# An antibody Fv against a cyanobacterial REase AHJR-like domain

How do you bind a surface that is oily in the middle and charged around the edges? Nonpolar side chains need a close fit, while charged ones must give up water to pair with a partner. That is the problem posed by our target, an REase AHJR-like domain-containing protein from Cyanobacteriota. Every structure and binding effect here comes from computational prediction, and none is measured.

The target sequence is MSYHKHQSLLEHRRVLTLAREYRSEGYDVTVYPDAKELPEPLSKCPVDLVARGEDSVIAVEVRTRESLTLKGLEDLRRIAETVKHIPGWVFELVVTNPRKPRNVGSTDV

The starting Fv is VH: QVQLVQSGAEVKKPGASVKVSCKASGYLFEFLELNWVRQAPGQGLEWIGWIKMHDGETKYNEKFKGRVTMTRDTSISTAYMELSRLRSDDTAVYYCATFRRTANRVLDYWGQGTLVTVSS VL: DIQMTQSPSSLSASVGDRVTITCKASQNINNRLAWFQQKPGKAPKALIYSASNLQSGVPSRFSGSGSGTDFTLTISSLQPEDFATYYCQQGKRIPLTFGQGTKLEIK

Modelled complex:
């Protein structure tokens, strides 16, 4: 089951652009994988996408600066530590901010 | 965008040690993998090692056998590279650098460099 | 360790020329190859990642090609600001290694 109910629109859009980037680089990408699509250690640690390549599998989490609370950082540390112990997997954190358009603005990192 | 700002130039005598700092901003320091690379005058680039900011895990190029130590202080978003038992051929510009994405290991962001001169 | 060998070590060219620089890896590195430009007194600047992908903000006259062991950086129409030293870097295995550099000079 995908665990994305609290995710902002900016995070979601960045997940989709990352998926396109990884696919263009030859990775097999799963966006918002279900628990059964993850190794057992990650079954309770939802990640935003998984990119499967020739050399490694990349677990990716996307956050805005607003979602990086103390609790959010602890969750990311737990995920990173979990991925560290899975052979052939690496963890990647992407931080994005709202863009700053002429209307109600956001800032992209 | 990651910005990496390094400590200033150093002049050392043979046998001494040097400790170069690299302060990161614009990204979560804890999730960076920071690399150190040097360049002797008129020469190419040589990777020294990296340190993961998350847990302090390091990997060193075997060439620097027992002479290099990389550490970090997460409270001030700063990494350090210490090179001991300096020789004249350690004279170089020392860079910190990091990846845009860890999967491809392309050093996308570089500090401005720190010149270390070793002379008697 | 994976050795990276660049050719040529130096070359002279005129503004407007098409320039190619090659990089050969001692082992298969798939597409884990980057190209850098370095000007005197400055840190290297990434131009190309994953062999052929242009970094944001890099002019389209720069392009990269190749996979496996043989890689090429091309500048389609040389500009005055392109006179620099160029390095390739493999990212497949640690230690990360660089080519010895190619110095591009004004003819």
């Amino acid at each position: 089951m995908s665990y994305h109910k609290h995710q902002s629109l900016l995070e979601h859009r960045r997940v989709l652009t990352l998926a396109r980037e990884y696919r263009s680089e030859g990775y097999d990408v799963t966006v918002y994988p279900d628990a059964k699509e993850l190794p057992e250690p990650l079954s309770k640690c939802p990640v935003d996408l998984v990119a499967r390549g020739e050399d490694s599998v990349i677990a990716v989490e996307v956050r805005t600066r607003e979602s990086l609370t103390l609790k959010g950082l602890e969750d990311l540390r737990r995920i990173a530590e979990t991925v560290k112990h899975i052979p052939g997997w690496v963890f990647e954190l992407v931080v994005t901010n709202p863009r700053k358009p002429r209307n109600v603005g956001s800032t992209d990192v | 965008q990651v910005q990496l700002v390094q400590s200033g130039a150093e002049v050392k005598k043979p046998g001494a040690s040097v400790k170069v700092s690299c302060k990161a901003s614009g990204y979560l320091f804890e999730f960076l993998e920071l690399n150190w690379v040097r360049q002797a005058p008129g020469q190419g680039l040589e990777w020294i090692g990296w340190i993961k900011m998350h847990d302090g895990e390091t990997k060193y190029n075997e060439k620097f056998k027992g002479r290099v130590t990389m550490t970090r202080d997460t409270s001030i978003s700063t990494a350090y590279m210490e090179l001991s038992r300096l020789r004249s051929d350690d004279t170089a510009v020392y860079y910190c650098a990091t990846f845009r994405r860890t999967a491809n290991r392309v050093l996308d962001y570089w500090g401005q460099g720190t010149l270390v001169t070793v002379s008697s | 360790d994976i050795q990276m060998t660049q050719s040529p070590s130096s070359l002279s060219a005129s503004v407007g020329d098409r320039v190619t620089i090659t990089c050969k890896a001692s082992q298969n590195i798939n597409n884990r190859l980057a190209w850098f430009q370095q000007k005197p007194g400055k840190a290297p600047k990434a131009l190309i990642y994953s062999a052929s992908n242009l970094q944001s903000g890099v002019p389209s006259r720069f392009s990269g090609s190749g996979s496996g062991t043989d890689f090429t950086l091309t500048i389609s129409s040389l500009q005055p600001e392109d006179f620099a030293t160029y390095y390739c870097q493999q990212g497949k295995r640690i230690p990360l290694t660089f080519g010895q550099g190619t110095k591009l000079e004004i003819k």

Numbering runs sequentially along each chain. Residues marked VH or VL are the antibody's; all others are the target's. Each mutant is compared with the parent sequence, the best design so far.

## The light-chain edge and CDR-H1

We begin with VL N30R, replacing an asparagine that hydrogen-bonds to Glu54. In our computational screen, it is predicted to leave binding about unchanged, so the parent sequence stays. The arginine forms a salt bridge with Glu54, perhaps worth little more than the hydrogen bond it replaces.

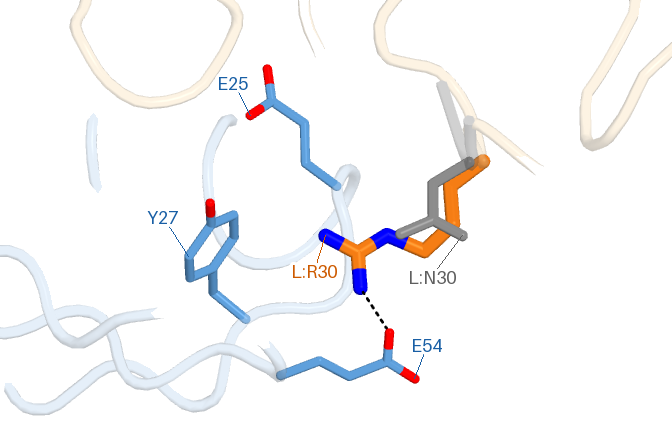
VL N30R near target Glu25, Tyr27 and Glu54, with the old binder overlaid on the new pose: old side chain gray, new one orange, target blue. Dashes in these pictures mark polar contacts in a single prediction; some don't hold up in repeat predictions, and the text doesn't count them.

Next come VH G26N, Y27S and F31E. The glycine backbone hydrogen-bonds to Arg65, the tyrosine meets Val95 and the Leu93 backbone, and the phenylalanine sits against Leu76, Phe91 and Leu93. With these in place, predicted binding falls steeply, and we discard them. The complex cannot be modelled reliably. A carboxylate among nonpolar residues is a plausible culprit, though we cannot separate the substitutions.

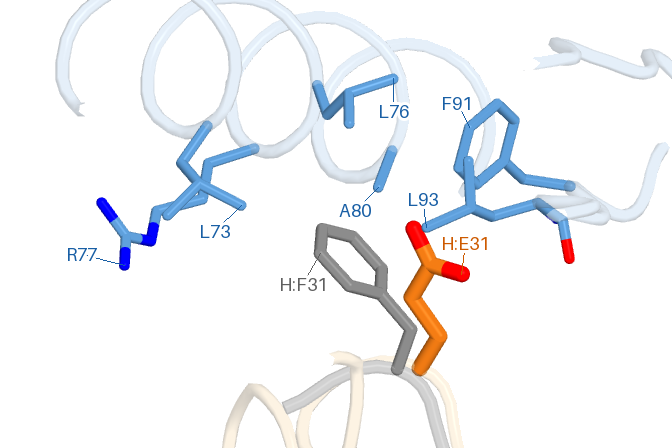
VH F31E, overlaid on the earlier pose, near target Leu76, Phe91 and Leu93.

Now pair VH L28Y with VL R32F. The leucine touches Leu68, Leu73 and Val95; the arginine bonds to the target's Tyr27 and Asp55. Carrying both, the Fv is predicted to bind much like the parent sequence, which we keep. The pose shifts, VH Tyr28 loses Leu73, and VL Phe32 lies against Glu25 and Tyr27. New packing may offset lost polar bonds.

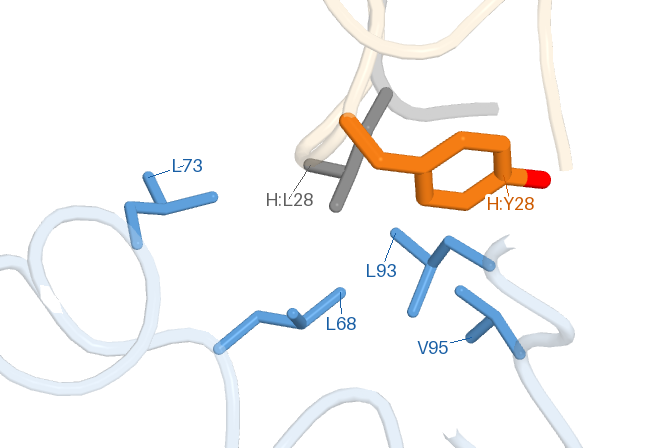
VH L28Y beside target Leu68, Leu73, Leu93 and Val95.

## CDR-H3 and its neighbours

VH Ala103 rests against Ile58. When VH A103S is introduced, modelled binding improves, and this mutant becomes the parent sequence. Serine keeps Ile58 and adds hydrogen bonds to Tyr22 and Glu92, while VH Arg100 and VH Arg101 gain salt bridges to Glu21 and Glu92, respectively. A small hydroxyl seems to satisfy polar neighbours without crowding them.

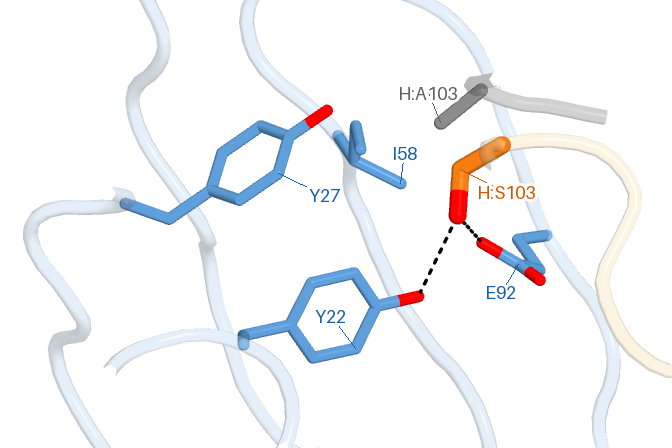
VH A103S among target Tyr22, Tyr27, Ile58 and Glu92.

We return to VH L28Y, this time with VL K92M. The leucine now contacts Leu68, Leu93 and Val95, and the lysine only grazes Glu54 and Asp55. The predicted verdict is weaker binding, so neither is kept. The tyrosine holds those contacts and reaches Val109, but VH Tyr27 loses Val95 and VH Arg100 loses Glu21. Either added bulk or lost positive charge could be responsible.

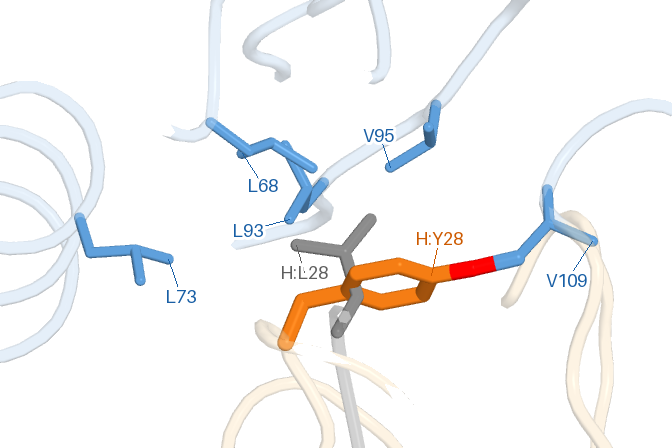
VH L28Y with target Leu68, Leu93, Val95 and Val109.

Consider VH R101S with VL N30R and N31T. VH Arg101 pairs with Glu21, Glu25 and Glu92 and leans on Tyr22; VL Asn30 bonds to Glu54, and VL Asn31 touches Glu25. Our screen predicts much weaker binding, and we drop the set. No dependable pose emerges. Lost salt bridges may contribute, but no substitution is isolated here.

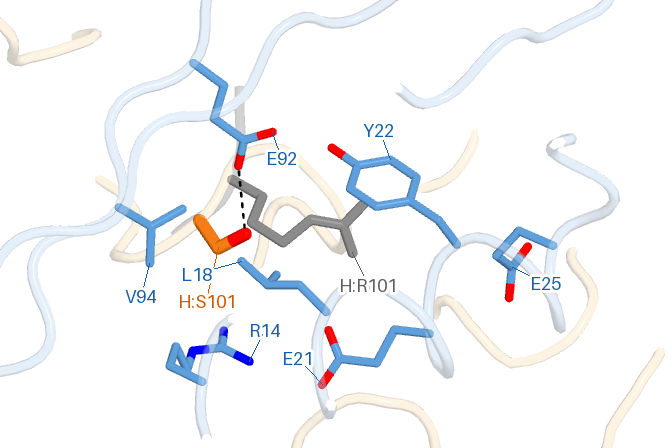
VH R101S near target Glu21, Tyr22, Glu25 and Glu92.

The next mutant combines VH Y27H with VL Y49R and S50Y. VH Tyr27 contacts Arg65, Leu68 and Val95, framework VL Tyr49 brushes Glu21 and Glu25, and VL Ser50 hydrogen-bonds to Glu25. With these in place, computed binding falls, and the parent sequence stands. The arginine gains a salt bridge to Glu21, but the histidine misses Leu68, VL Tyr50 lacks the hydrogen bond, and VH Thr102 loses its backbone bond to Glu92. The losses apparently outweigh the gain.

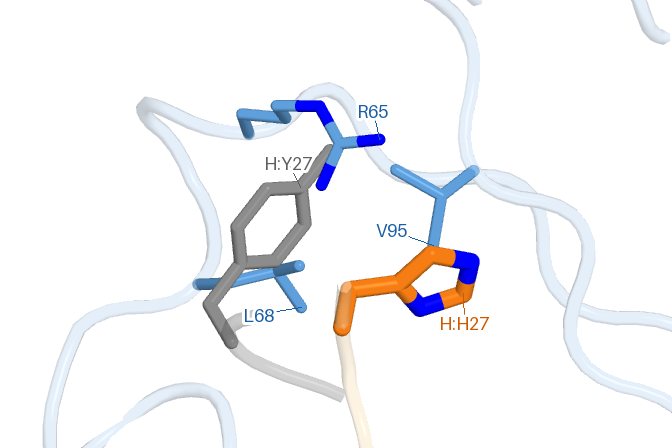
VH Y27H beside target Arg65, Leu68 and Val95.

Take VH F31L with VL S56L and K92S. The phenylalanine lies against Leu76, Phe91 and Leu93, the serine has no steady partner, and the lysine skims Glu54 and Asp55. Carrying these, the Fv is predicted to bind far worse, so we leave them behind. Its placement is uncertain; suspicion falls on the phenylalanine substitution, which disturbs the most contact.

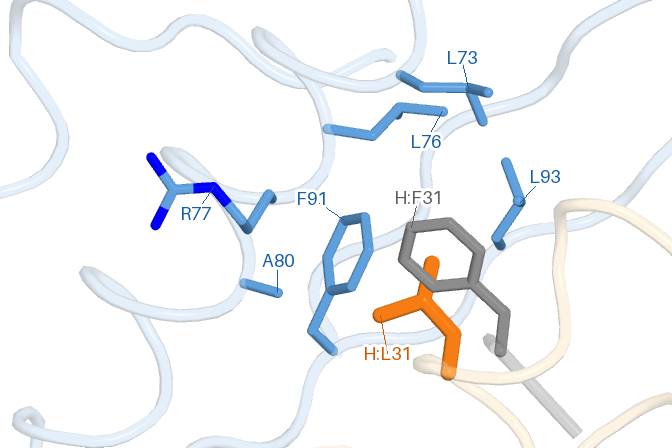
VH F31L near target Leu76, Phe91 and Leu93.

VH R101G, on its own, removes the side chain serving Glu21, Tyr22, Glu25 and Glu92. When it is introduced, predicted binding declines sharply, and we retain arginine. There is no trustworthy pose to inspect. This version of the loop may rely on the arginine's contacts, or glycine may make it too flexible.

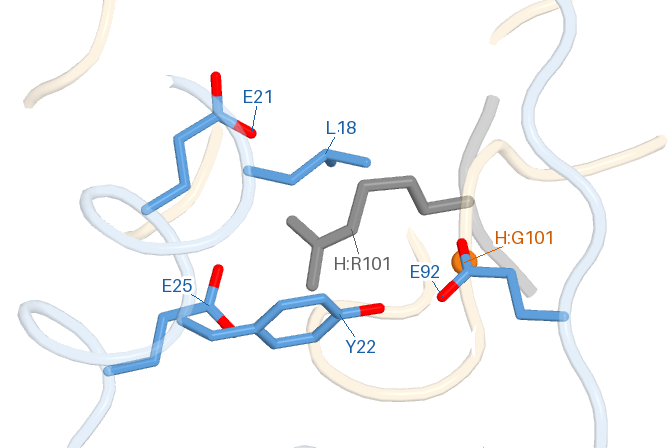
VH R101G near target Glu21, Tyr22, Glu25 and Glu92.

## CDR-H2, the strand and the acidic rim

Now we try VH H54F and T102L. The histidine has no lasting contact in the parent sequence, and the threonine's backbone bonds to Glu92. The prediction is improved binding, and both are carried forward. Phenylalanine lies along helix residues Arg77, Ala80 and Glu81, while leucine covers Ile58, Val90 and Glu92. VH Ser103 also gains a hydrogen bond to Glu25. Burying more nonpolar surface probably helps, although we cannot divide the credit.

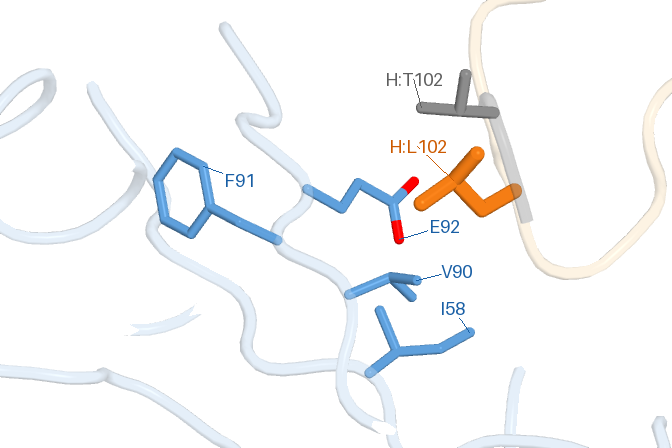
VH T102L with target Ile58, Val90, Phe91 and Glu92.

We revisit VL N30R, where the asparagine now lacks a steady partner. In our screen, it is predicted to leave binding essentially unchanged, and it is not adopted. The salt bridge to Glu54 forms again. Presumably water competes well for these charges.

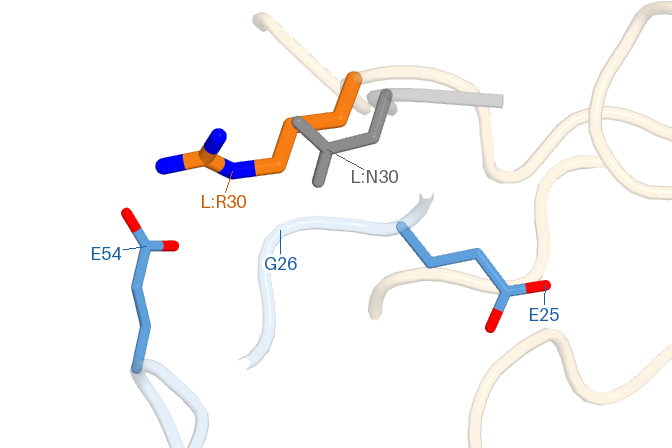
VL N30R near target Glu25, Gly26 and Glu54.

Next are VH R101N, VH N104R and VL R93Q. VH Arg101 touches Leu18 and Tyr22 and pairs with Glu21 and Glu25; VH Asn104 grazes Glu25; VL Arg93 pairs with Asp55. With these in place, modelled binding falls, so we reject them. VH Arg104 takes over both glutamates, but the Asp55 bridge goes, and VH Leu102 leaves Ile58 and Val90. Relocating the charge seems insufficient to cover those losses.

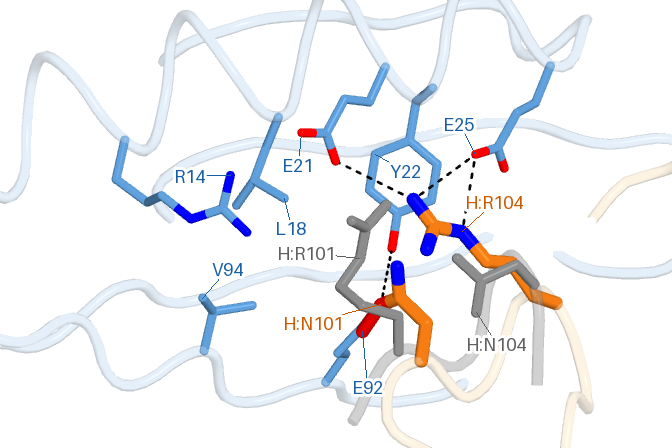
VH R101N and N104R near target Glu21, Tyr22, Glu25 and Glu92.

## The nonpolar patch and the loops around it

Here is VH F31L alone, at the position touching Leu76, Phe91 and Leu93. Carrying it, the Fv is predicted to bind far worse, and phenylalanine stays. Leucine keeps Phe91 and Leu93 but loses Leu76, and VH Leu102 slips off Ile58. So being hydrophobic appears insufficient: the ring's reach probably lets it span helix and strand.

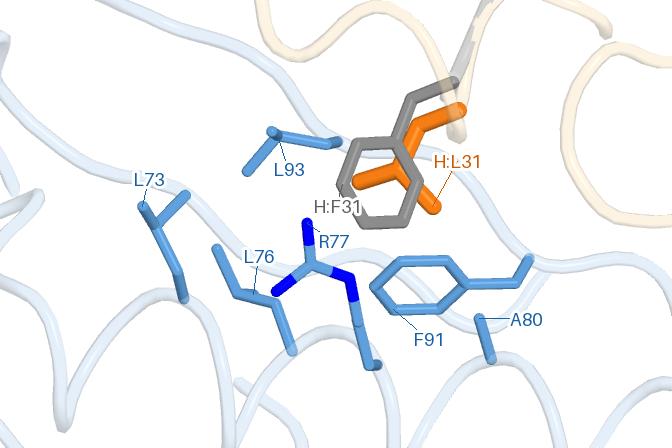
VH F31L among target Leu76, Phe91 and Leu93.

Then we combine VH Y27R, VH S103R and VL S50T. The tyrosine touches Val95, both serines hydrogen-bond to Glu25, and VH Ser103 also contacts the target's Tyr22 and Tyr27. When these are introduced, predicted binding declines, and none is kept. VH Arg27 bonds to the backbone of Arg65 and Leu68, and VH Arg103 pairs with Glu21 and Glu25. However, VH Arg101 loses Glu25, the threonine scarcely reaches it, and contacts with Leu73 and Ile58 disappear. The arginines may compete for partners while disturbing packing.

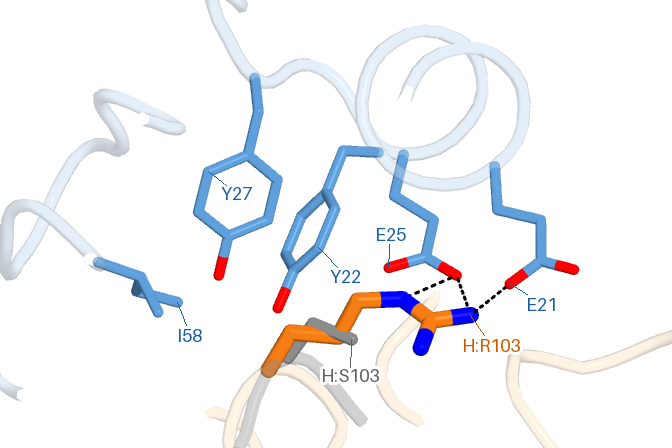
VH S103R with target Glu21, Tyr22, Glu25 and Tyr27.

Now take VH L28P, VH R101S and VL R32A. The leucine contacts Leu68 and Leu73; VH Arg101 holds Leu18, Glu21, Tyr22 and Glu25; VL Arg32 bonds to the target's Tyr27. The computed verdict is improved binding, and this becomes the parent sequence. Proline keeps both leucines and adds Leu93, which VH Tyr27 now also rests against. The serine makes only glancing contact, and the alanine nothing steady. Proline may brace CDR-H1, though its effect is not isolated. VH Arg101 is dispensable in this setting, and the contacts do not fully explain why.

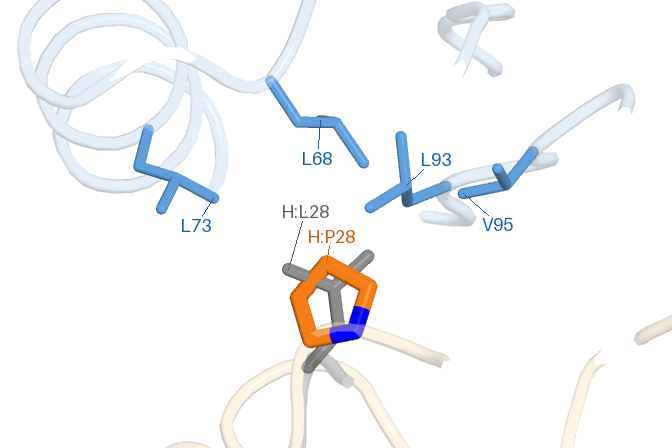
VH L28P against target Leu68, Leu73, Leu93 and Val95.

We turn to VH P28G, F54K and D55S. The proline touches Leu68, Leu73 and Leu93, the phenylalanine covers Ala80 and Glu81, and the aspartate pairs with Lys84. Our screen predicts much weaker binding, so the parent sequence stays. The complex has no well-defined pose, plausibly because both CDR-H1 and CDR-H2 give up their holds.

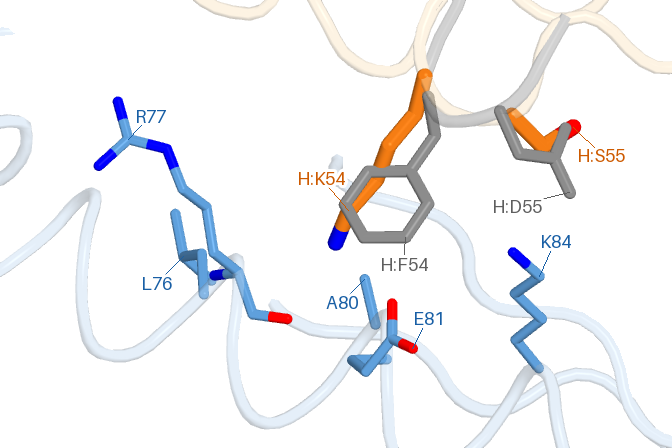
VH F54K and D55S, overlaid on the earlier pose, near target Ala80, Glu81 and Lys84.

## What this surface asks for

The best design carries VH L28P, H54F, R101S, T102L and A103S, plus VL R32A. It is predicted to bind far better than the start, with a confidently modelled interface.

Its sequence is VH: QVQLVQSGAEVKKPGASVKVSCKASGYPFEFLELNWVRQAPGQGLEWIGWIKMFDGETKYNEKFKGRVTMTRDTSISTAYMELSRLRSDDTAVYYCATFRSLSNRVLDYWGQGTLVTVSS VL: DIQMTQSPSSLSASVGDRVTITCKASQNINNALAWFQQKPGKAPKALIYSASNLQSGVPSRFSGSGSGTDFTLTISSLQPEDFATYYCQQGKRIPLTFGQGTKLEIK

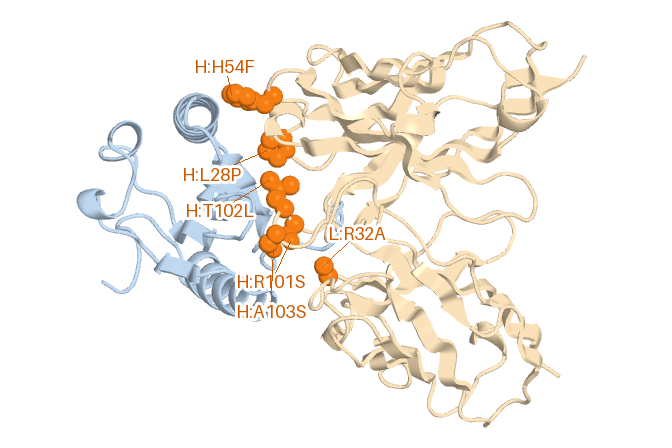
The final complex, target pale blue and binder pale orange, with side chains that differ from the start as orange spheres.

The predictions favor close nonpolar packing at the centre. The clearest requirement is phenylalanine at VH 31, against Leu76, Phe91 and Leu93. Beside it, the favored combination has tyrosine at VH 27 on Leu93 and Val95, and compact proline at VH 28 on Leu68, Leu73 and Leu93. Phenylalanine at VH 54 and leucine at VH 102, introduced together, extend coverage to Ala80 and Val90.

Toward the acidic helix, the predictions favor a small hydrogen-bond donor at VH 103, with VH Asn104 and VL Ser50 also engaging Glu25. Salt bridges line the rim: VH Glu30 with Arg77, VH Asp55 with Lys84, VL Lys92 with Glu54, and VL Arg93 with Asp55.

The predictions argue against shrinking or charging the central aromatics, placing glycine at VH 101, and trading packing for extra arginines. On this surface, a new salt bridge does not by itself bring better predicted binding.